The target is acyl-CoA-binding protein.

Target sequence: MSDQSAFERARAESQSLPSKPDNMTLLKLYSLYKQGSEGDVTAERPGGFDFVGAAKYDAWAALKGKPQAEAQGEYVALVEQLKGG

Starting minibinder sequence: GLSEEDEEDAQLLLAYFQQQIQKFIKIAKADKKKFREKLPEIFEEFEQMRKVVKEEYGDNPEASKEVEQFYNDLLEFAKKQ

Backbone model:
């Protein structure tokens, strides 16, 4: 089984979790999904009062260098943890 | 959808809030003088985030309550330093 199939399934399941993740977990889900799907961030950090954009960028940029397959595995593991929760 | 995206964005803003608080707590534990010097900048940033929540995510009452709680928690922490 490829990590990509499990990754895509976890993405779908992340949108129907039994309860909403807390704020920090939601940001972790976002960053692992972006790193797993696109690799290292290449865009520039947004400026001004775009705090949501800054949060998304900072979380994704913190994963620079993490291989996509590893990020996918961590994403799947986190979603599975949240399903049990 | 617009409502779902707005809720997620509000939660991400709150996550950023929490991360900044943790960063400043670490600074305070390591160097209280530096923390005090950064306090005005810290509170100014949090004031702007409170404004963004009210102006752009005002349909999310839980986000508004959490932002105020985080702000008050930071204020009380700063008073003890």
């Amino acid at each position: 089984m490829s990590d990509q199939s499990a990754f895509e399934r976890a993405r779908a399941e992340s949108q129907s979790l039994p309860s909403k993740p807390d704020n920090m977990t939601l940001l972790k889900l976002y960053s692992l999904y972006k790193q797993g799907s696109e690799g290292d961030v290449t865009a520039e950090r947004p400026g001004g009062f775009d705090f949501v954009g800054a949060a998304k960028y900072d979380a994704w940029a913190a994963l620079k260098g993490k291989p996509q397959a590893e990020a996918q595995g961590e994403y799947v593991a986190l979603v599975e943890q949240l399903k049990g929760g | 959808g617009l409502s779902e995206e707005d809720e997620e964005d509000a939660q991400l803003l709150l996550a950023y809030f929490q991360q900044q608080i943790q960063k400043f707590i670490k600074i305070a534990k390591a160097d209280k003088k530096k923390f005090r010097e950064k306090l005005p900048e810290i509170f100014e940033e949090f004031e702007q985030m409170r404004k963004v929540v009210k102006e752009e995510y005002g349909d999310n009452p839980e986000a508004s309550k959490e932002v105020e709680q985080f702000y008050n928690d930071l204020l009380e922490f700063a008073k003890k330093q």

All structures and binding effects described here are computed rather than measured, and they could be mistaken.

The first mutant carries L12F. Leu12, in the binder's first helix, packs against the target's Leu26, Leu27, Val52 and Lys56. With this substitution, predicted affinity increases greatly relative to the starting design. Phe12 keeps those partners and also reaches the target's Tyr30, while the binder's Leu13 now touches target Val52. The larger aromatic ring probably fills a mostly hydrophobic hollow that leucine leaves partly empty. This mutant becomes the baseline, the design on which further substitutions are made and against which they are judged.

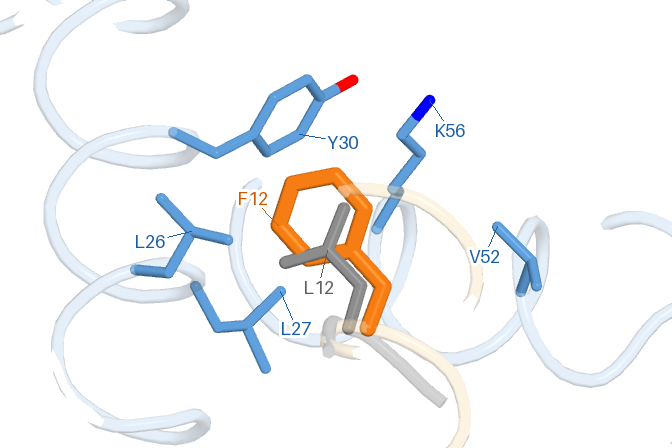
L12F beside the target's Leu26, Leu27, Tyr30, Val52 and Lys56, with the old side chain in gray, the new one in orange and target residues in blue. The close-ups each come from a single predicted structure, whose polar contacts are dashed; only those that persist from model to model count as bonds in the text.

A15I changes the binder's Ala15, one helical turn along, which rests against the target's Asn23 and Leu27. Modeling suggests that the binder loses affinity upon this substitution. Ile15 finds no new partner, and its neighbors shift: Phe12 trades target Val52 for Ala55, Leu14 leaves target Asn23, and Tyr16 leaves target Ala55. A branched side chain seems too bulky for a spot where the helix lies close to the target, so Ala15 stays.

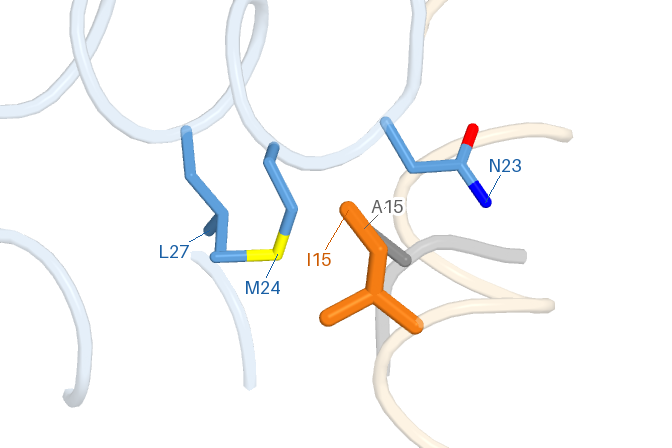
A15I with the target's Asn23, Met24 and Leu27.

Q48M moves to the binder's second helix, where Gln48 lies against the target's Phe49 and Phe51. With Q48M, the predicted affinity stays about where it was. Met48 touches the same rings. Methionine often suits aromatic partners, but the nonpolar stem of glutamine may already supply what this contact can use. The baseline is unchanged.

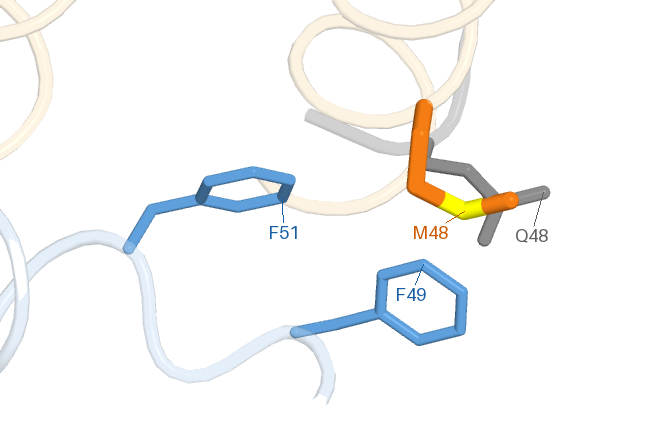
Q48M with the target's Phe49 and Phe51.

A30T alters Ala30, a residue of the binder's first helix with no stable contact with the target. With A30T in place, the target is predicted to be engaged about as well as by the baseline. Thr30 also stays clear of the interface, which likely explains the result. Elsewhere the binder's Glu45 picks up a contact with target Phe51, to no evident benefit, and the substitution is not kept.

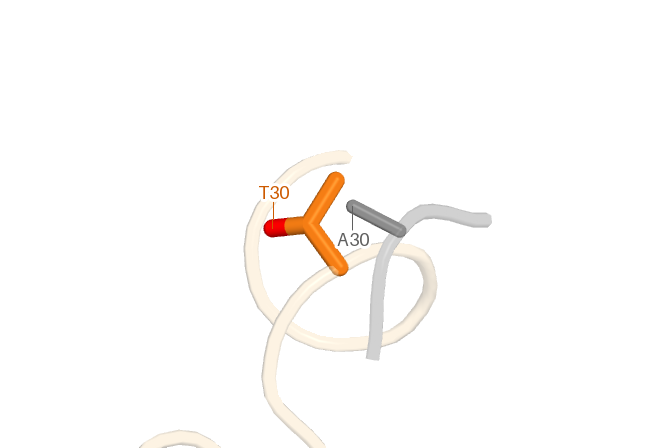
A30T, with no target residue near enough to be drawn.

D9G removes the side chain of the binder's Asp9, which packs against target Val52 and forms a salt bridge with target Lys56. The mutant roughly matches the baseline in predicted affinity. Gly9 only grazes Val52 and the salt bridge is gone; the binder's Glu8 and Leu13 also lose touch with target Leu26 and Val52, respectively. The ion pair apparently contributes little, perhaps because charged groups give up favorable interactions with water in order to pair. Asp9 remains in the baseline.

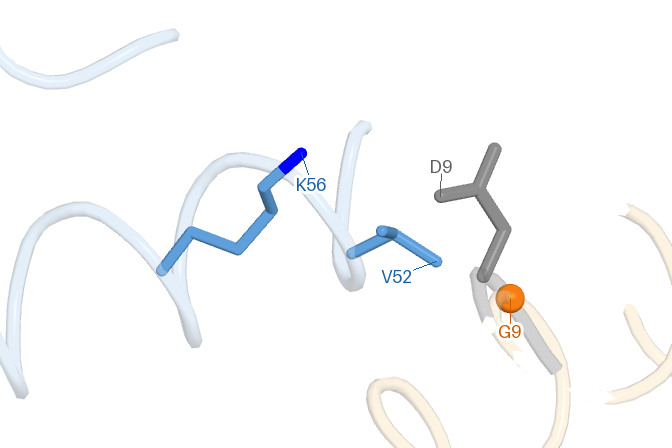
D9G with the target's Val52 and Lys56.

The next mutant combines E8K and Q11H in the first helix. The binder's Glu8 packs against target Leu26. Its Gln11 touches the target's Lys20 and Leu26, and hydrogen bonds to Asn23 and to the backbone of Pro21. Modeling suggests that this pair costs the binder affinity. Lys8 gives up the Leu26 contact and brings a positive charge near the target's Arg11. His11 keeps the packing and hydrogen bonds to Lys20 and Asn23, but no longer to Pro21. Charge repulsion, the lost backbone bond or both could be responsible, and neither substitution is kept.

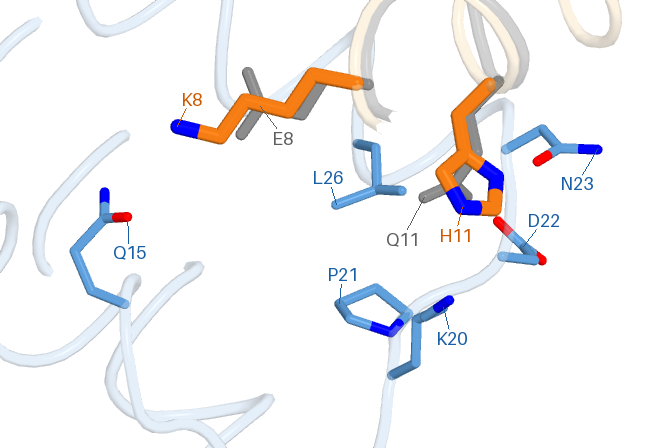
Q11H and E8K with the target's Gln15, Lys20, Pro21, Asp22, Asn23 and Leu26.

D9N and Q19I also come together. The binder's Asp9 has its contact with target Val52 and its salt bridge to Lys56, while Gln19, farther along the same helix, lies against target Met24. With these substitutions, the predicted affinity rises. Asn9 still packs on Val52 without the salt bridge, and Ile19 still packs on Met24. Isoleucine may be a better hydrophobic partner for methionine, and a neutral amide may sit more easily beside valine, but the contributions cannot be separated. As with glycine, the charge at position 9 looks dispensable. Both substitutions enter the baseline.

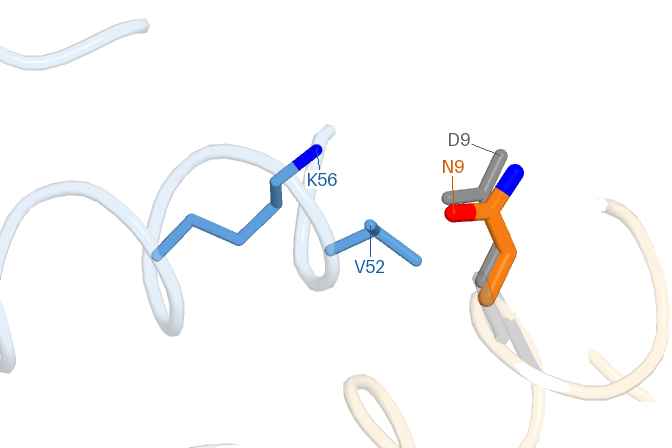
D9N with the target's Val52 and Lys56.

Another mutant pairs L14N with E62K. In the baseline, the binder's Leu14 packs against target Asn23, and Glu62, in the third helix, forms a salt bridge with target Lys20. With both substitutions in place, the target is predicted to be engaged less well than by the baseline. Asn14 keeps the contact with Asn23 and adds a hydrogen bond to it, but Lys62 has no lasting partner, and the binder's Gln48 comes away from target Phe51. The charge reversal near Lys20 may be the cause, or asparagine may support the helix less well than leucine. An added hydrogen bond does not guarantee a better design, and the pair is dropped.

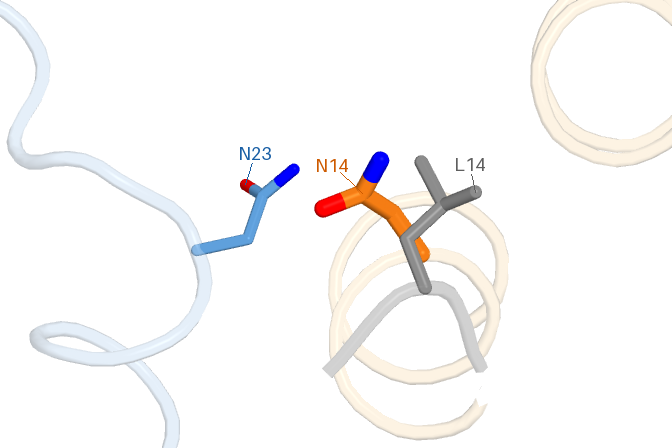
L14N with the target's Asn23.

Q18K replaces the binder's Gln18, which hydrogen bonds to target Asn23 and packs against Met24. Predicted affinity is about level with the baseline. Lys18 preserves both interactions and also packs against Asn23. Meanwhile the binder's Glu8 loses target Leu26, and Gln11 loses both its Lys20 contact and its bond to the Pro21 backbone. Gains and losses may cancel, or these contacts may each count for little. Gln18 stays.

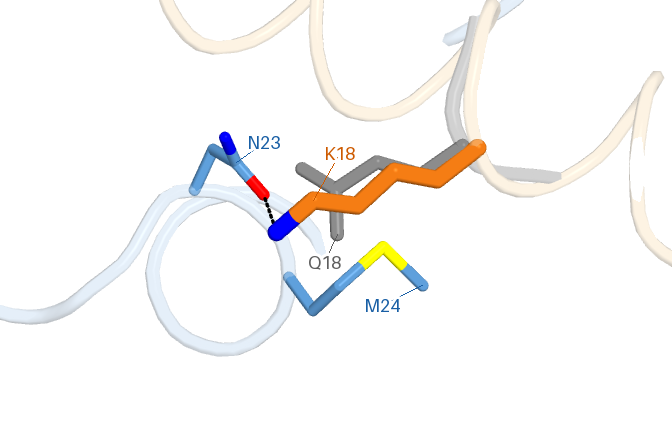
Q18K with the target's Asn23 and Met24.

F12Y adds a hydroxyl group to the binder's Phe12, whose ring sits among the target's Leu26, Leu27, Tyr30, Val52 and Lys56. Modeling suggests that the binder retains its affinity. Tyr12 has the same partners, and its hydroxyl makes no evident hydrogen bond to the target. Taken with L12F, this points to the aromatic ring as the useful feature. The baseline keeps phenylalanine.

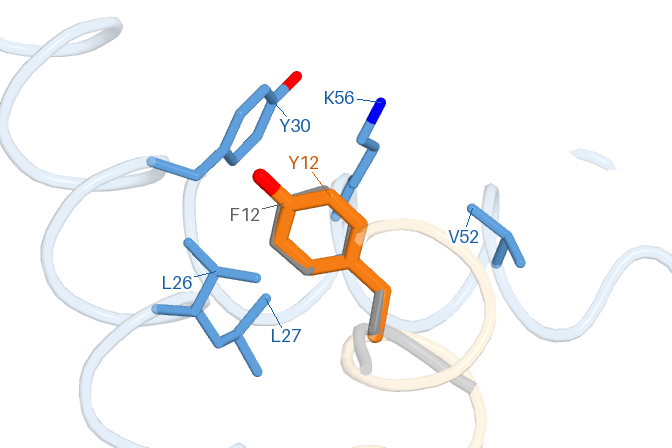
F12Y with the target's Leu26, Leu27, Tyr30, Val52 and Lys56.

E66Q exchanges an acid for an amide in the binder's third helix, where Glu66 hydrogen bonds to target Asn23. With E66Q, the binder's predicted affinity for the target goes up. Gln66 bonds to the same residue, so the contacts alone do not explain the gain. Plausibly, glutamine offers the same reach at a lower cost of shedding water, and it can donate as well as accept hydrogen bonds. E66Q is carried into the baseline.

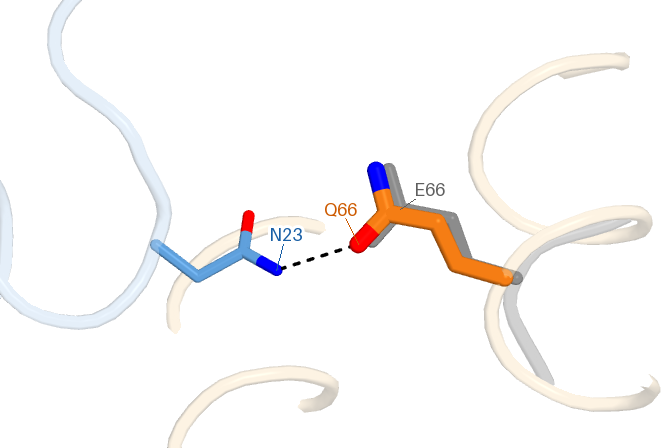
E66Q with the target's Asn23.

K80Q changes Lys80, near the binder's C-terminus, which makes no sustained contact with the target. With K80Q in place, the model has the target engaged about as well as before. Gln80 makes no such contact either, so this position probably has little bearing on the interface. Lys80 is retained.

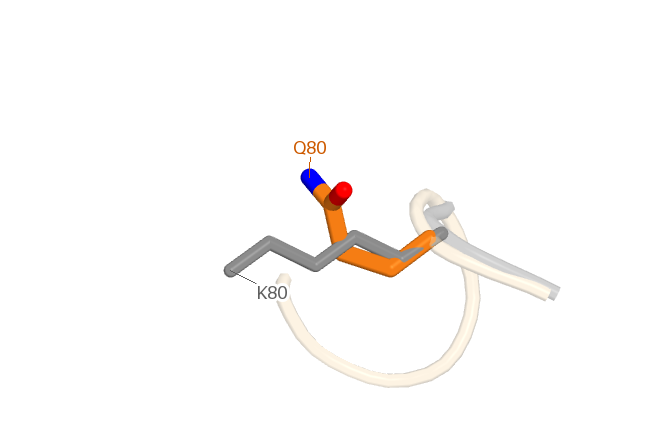
K80Q, with no target residue within drawing range.

Q66H puts an imidazole ring in place of the binder's Gln66, the third helix's hydrogen-bonding partner for target Asn23. Predicted affinity decreases sharply relative to the baseline. His66 makes no stable contact with the target, and the first helix is affected too: Leu14 loses target Asn23 and Gln18 loses target Met24. A shorter, stiffer side chain probably cannot place its polar atoms where glutamate and glutamine do, and its ring may disturb the surrounding packing. Gln66 stays.

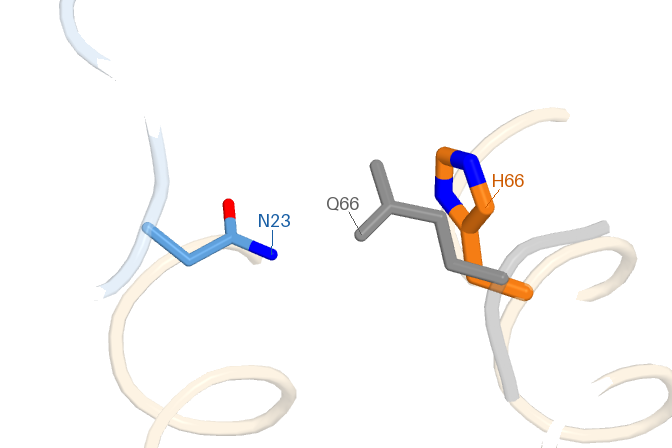
Q66H with the target's Asn23.

Q48M returns, now on a baseline that includes D9N, Q19I and E66Q. The binder's Gln48 still rests on the target's Phe49 and Phe51. Modeling suggests that affinity is essentially unchanged. Met48 again keeps both contacts, so extra hydrophobicity here appears to bring no advantage in either background. The substitution is left out.

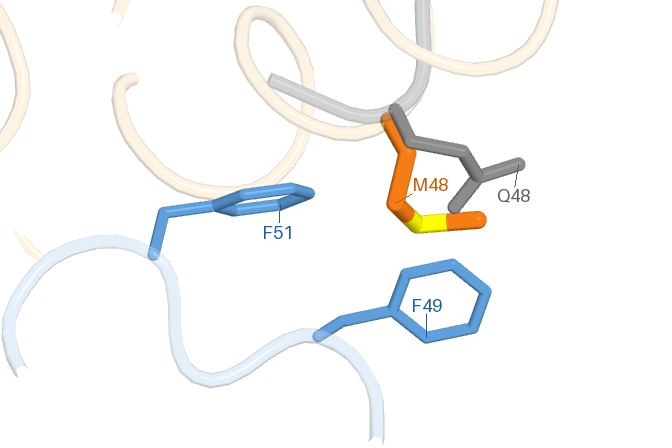
Q48M with the target's Phe49 and Phe51.

Q48E instead gives a negative charge to the binder's Gln48, beside those same target rings. With Q48E, the predicted affinity holds steady. Glu48 also packs against Phe49 and Phe51. Glutamine, methionine and glutamate are similar in length and share a nonpolar stem, which may do the packing whatever group sits at the tip. The baseline keeps Gln48.

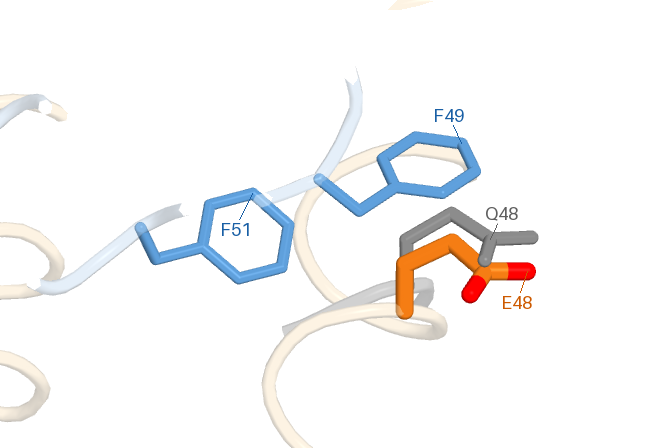
Q48E with the target's Phe49 and Phe51.

Q18E and Q66N together change two binder glutamines that hydrogen bond to target Asn23; Gln18 also packs against Met24. With this pair in place, the target is predicted to be engaged more weakly than by the baseline. Glu18 preserves both of its interactions, whereas Asn66, one methylene shorter than glutamine, loses steady contact with the target. Insufficient reach at position 66 would agree with the histidine result, although the new charge at position 18 could also contribute. Neither substitution is adopted.

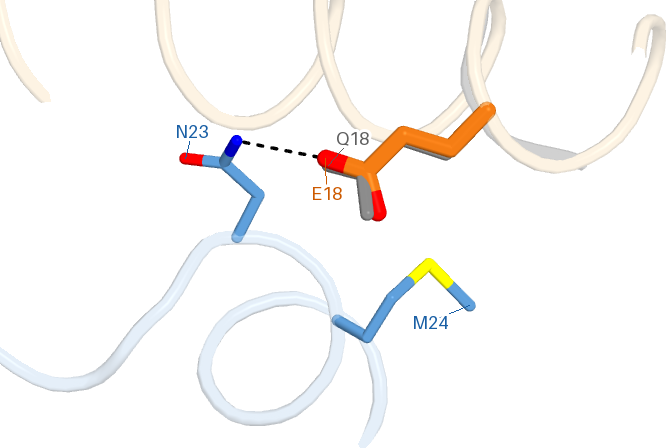
Q18E with the target's Asn23 and Met24.

Q11L is combined with M49A. The binder's Gln11 hydrogen bonds to the target's Pro21 backbone and Asn23, and packs against Asn23 and Leu26. Its Met49, in the second helix, packs against target Phe51. Predicted affinity falls far below that of the baseline. Leu11 keeps the packing but cannot form side-chain hydrogen bonds, and the binder's Gln66 loses its bond to Asn23 as well. Ala49 hardly reaches Phe51, although the binder's Phe17 now touches that ring. The mutant probably weakens both a polar network and a hydrophobic patch, in unknown proportions, and it is set aside.

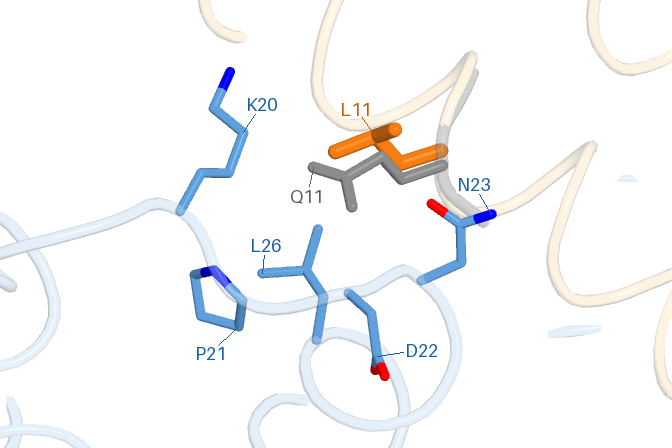
Q11L with the target's Lys20, Pro21, Asp22, Asn23 and Leu26.

The best design overall carries D9N, L12F, Q19I and E66Q. It is predicted to bind far better than the starting design, and its interface is modeled with confidence.

Final sequence: GLSEEDEENAQFLLAYFQIQIQKFIKIAKADKKKFREKLPEIFEEFEQMRKVVKEEYGDNPEASKQVEQFYNDLLEFAKKQ

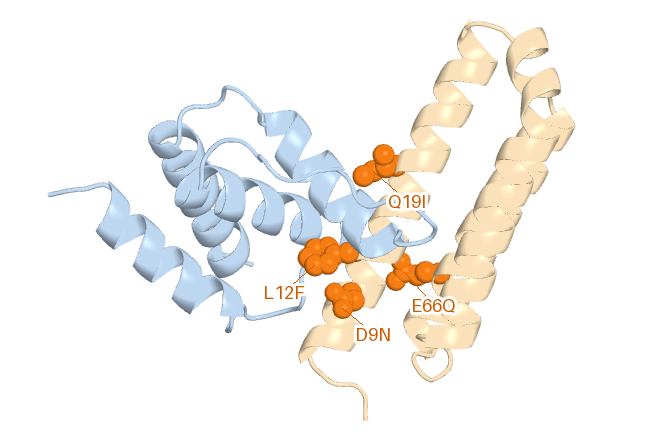
The final complex, with the target in pale blue, the binder in pale orange and the side chains that differ from the start as orange spheres.

For this target, the predictions favor an aromatic ring at binder position 12, either phenylalanine or tyrosine, set among the target's Leu26, Leu27, Tyr30, Val52 and Lys56. Beside it, position 15 does better with small alanine than with isoleucine. Asparagine at 9 and isoleucine at 19, facing target Val52 and Met24, are favored as a pair, and the salt bridge to Lys56 appears unnecessary. The target's Phe51 is covered by the binder's Leu13, Tyr16, Glu45, Gln48, Met49 and Val52. Among these, position 48 accepts glutamine, methionine or glutamate, while distant positions 30 and 80 tolerate the changes tried.

Around the target's Asn23, the predictions favor polar side chains with enough reach: glutamine at binder position 66, glutamine or lysine at 18, and probably glutamine at 11, which also bonds to the target's Pro21 backbone. They argue most clearly against histidine at 66 and isoleucine at 15. More tentatively, since the evidence comes from paired substitutions, they disfavor shortening position 66, removing the hydrogen bonds at 11, trimming Met49, and placing lysine at 8 or 62 near the target's Arg11 and Lys20.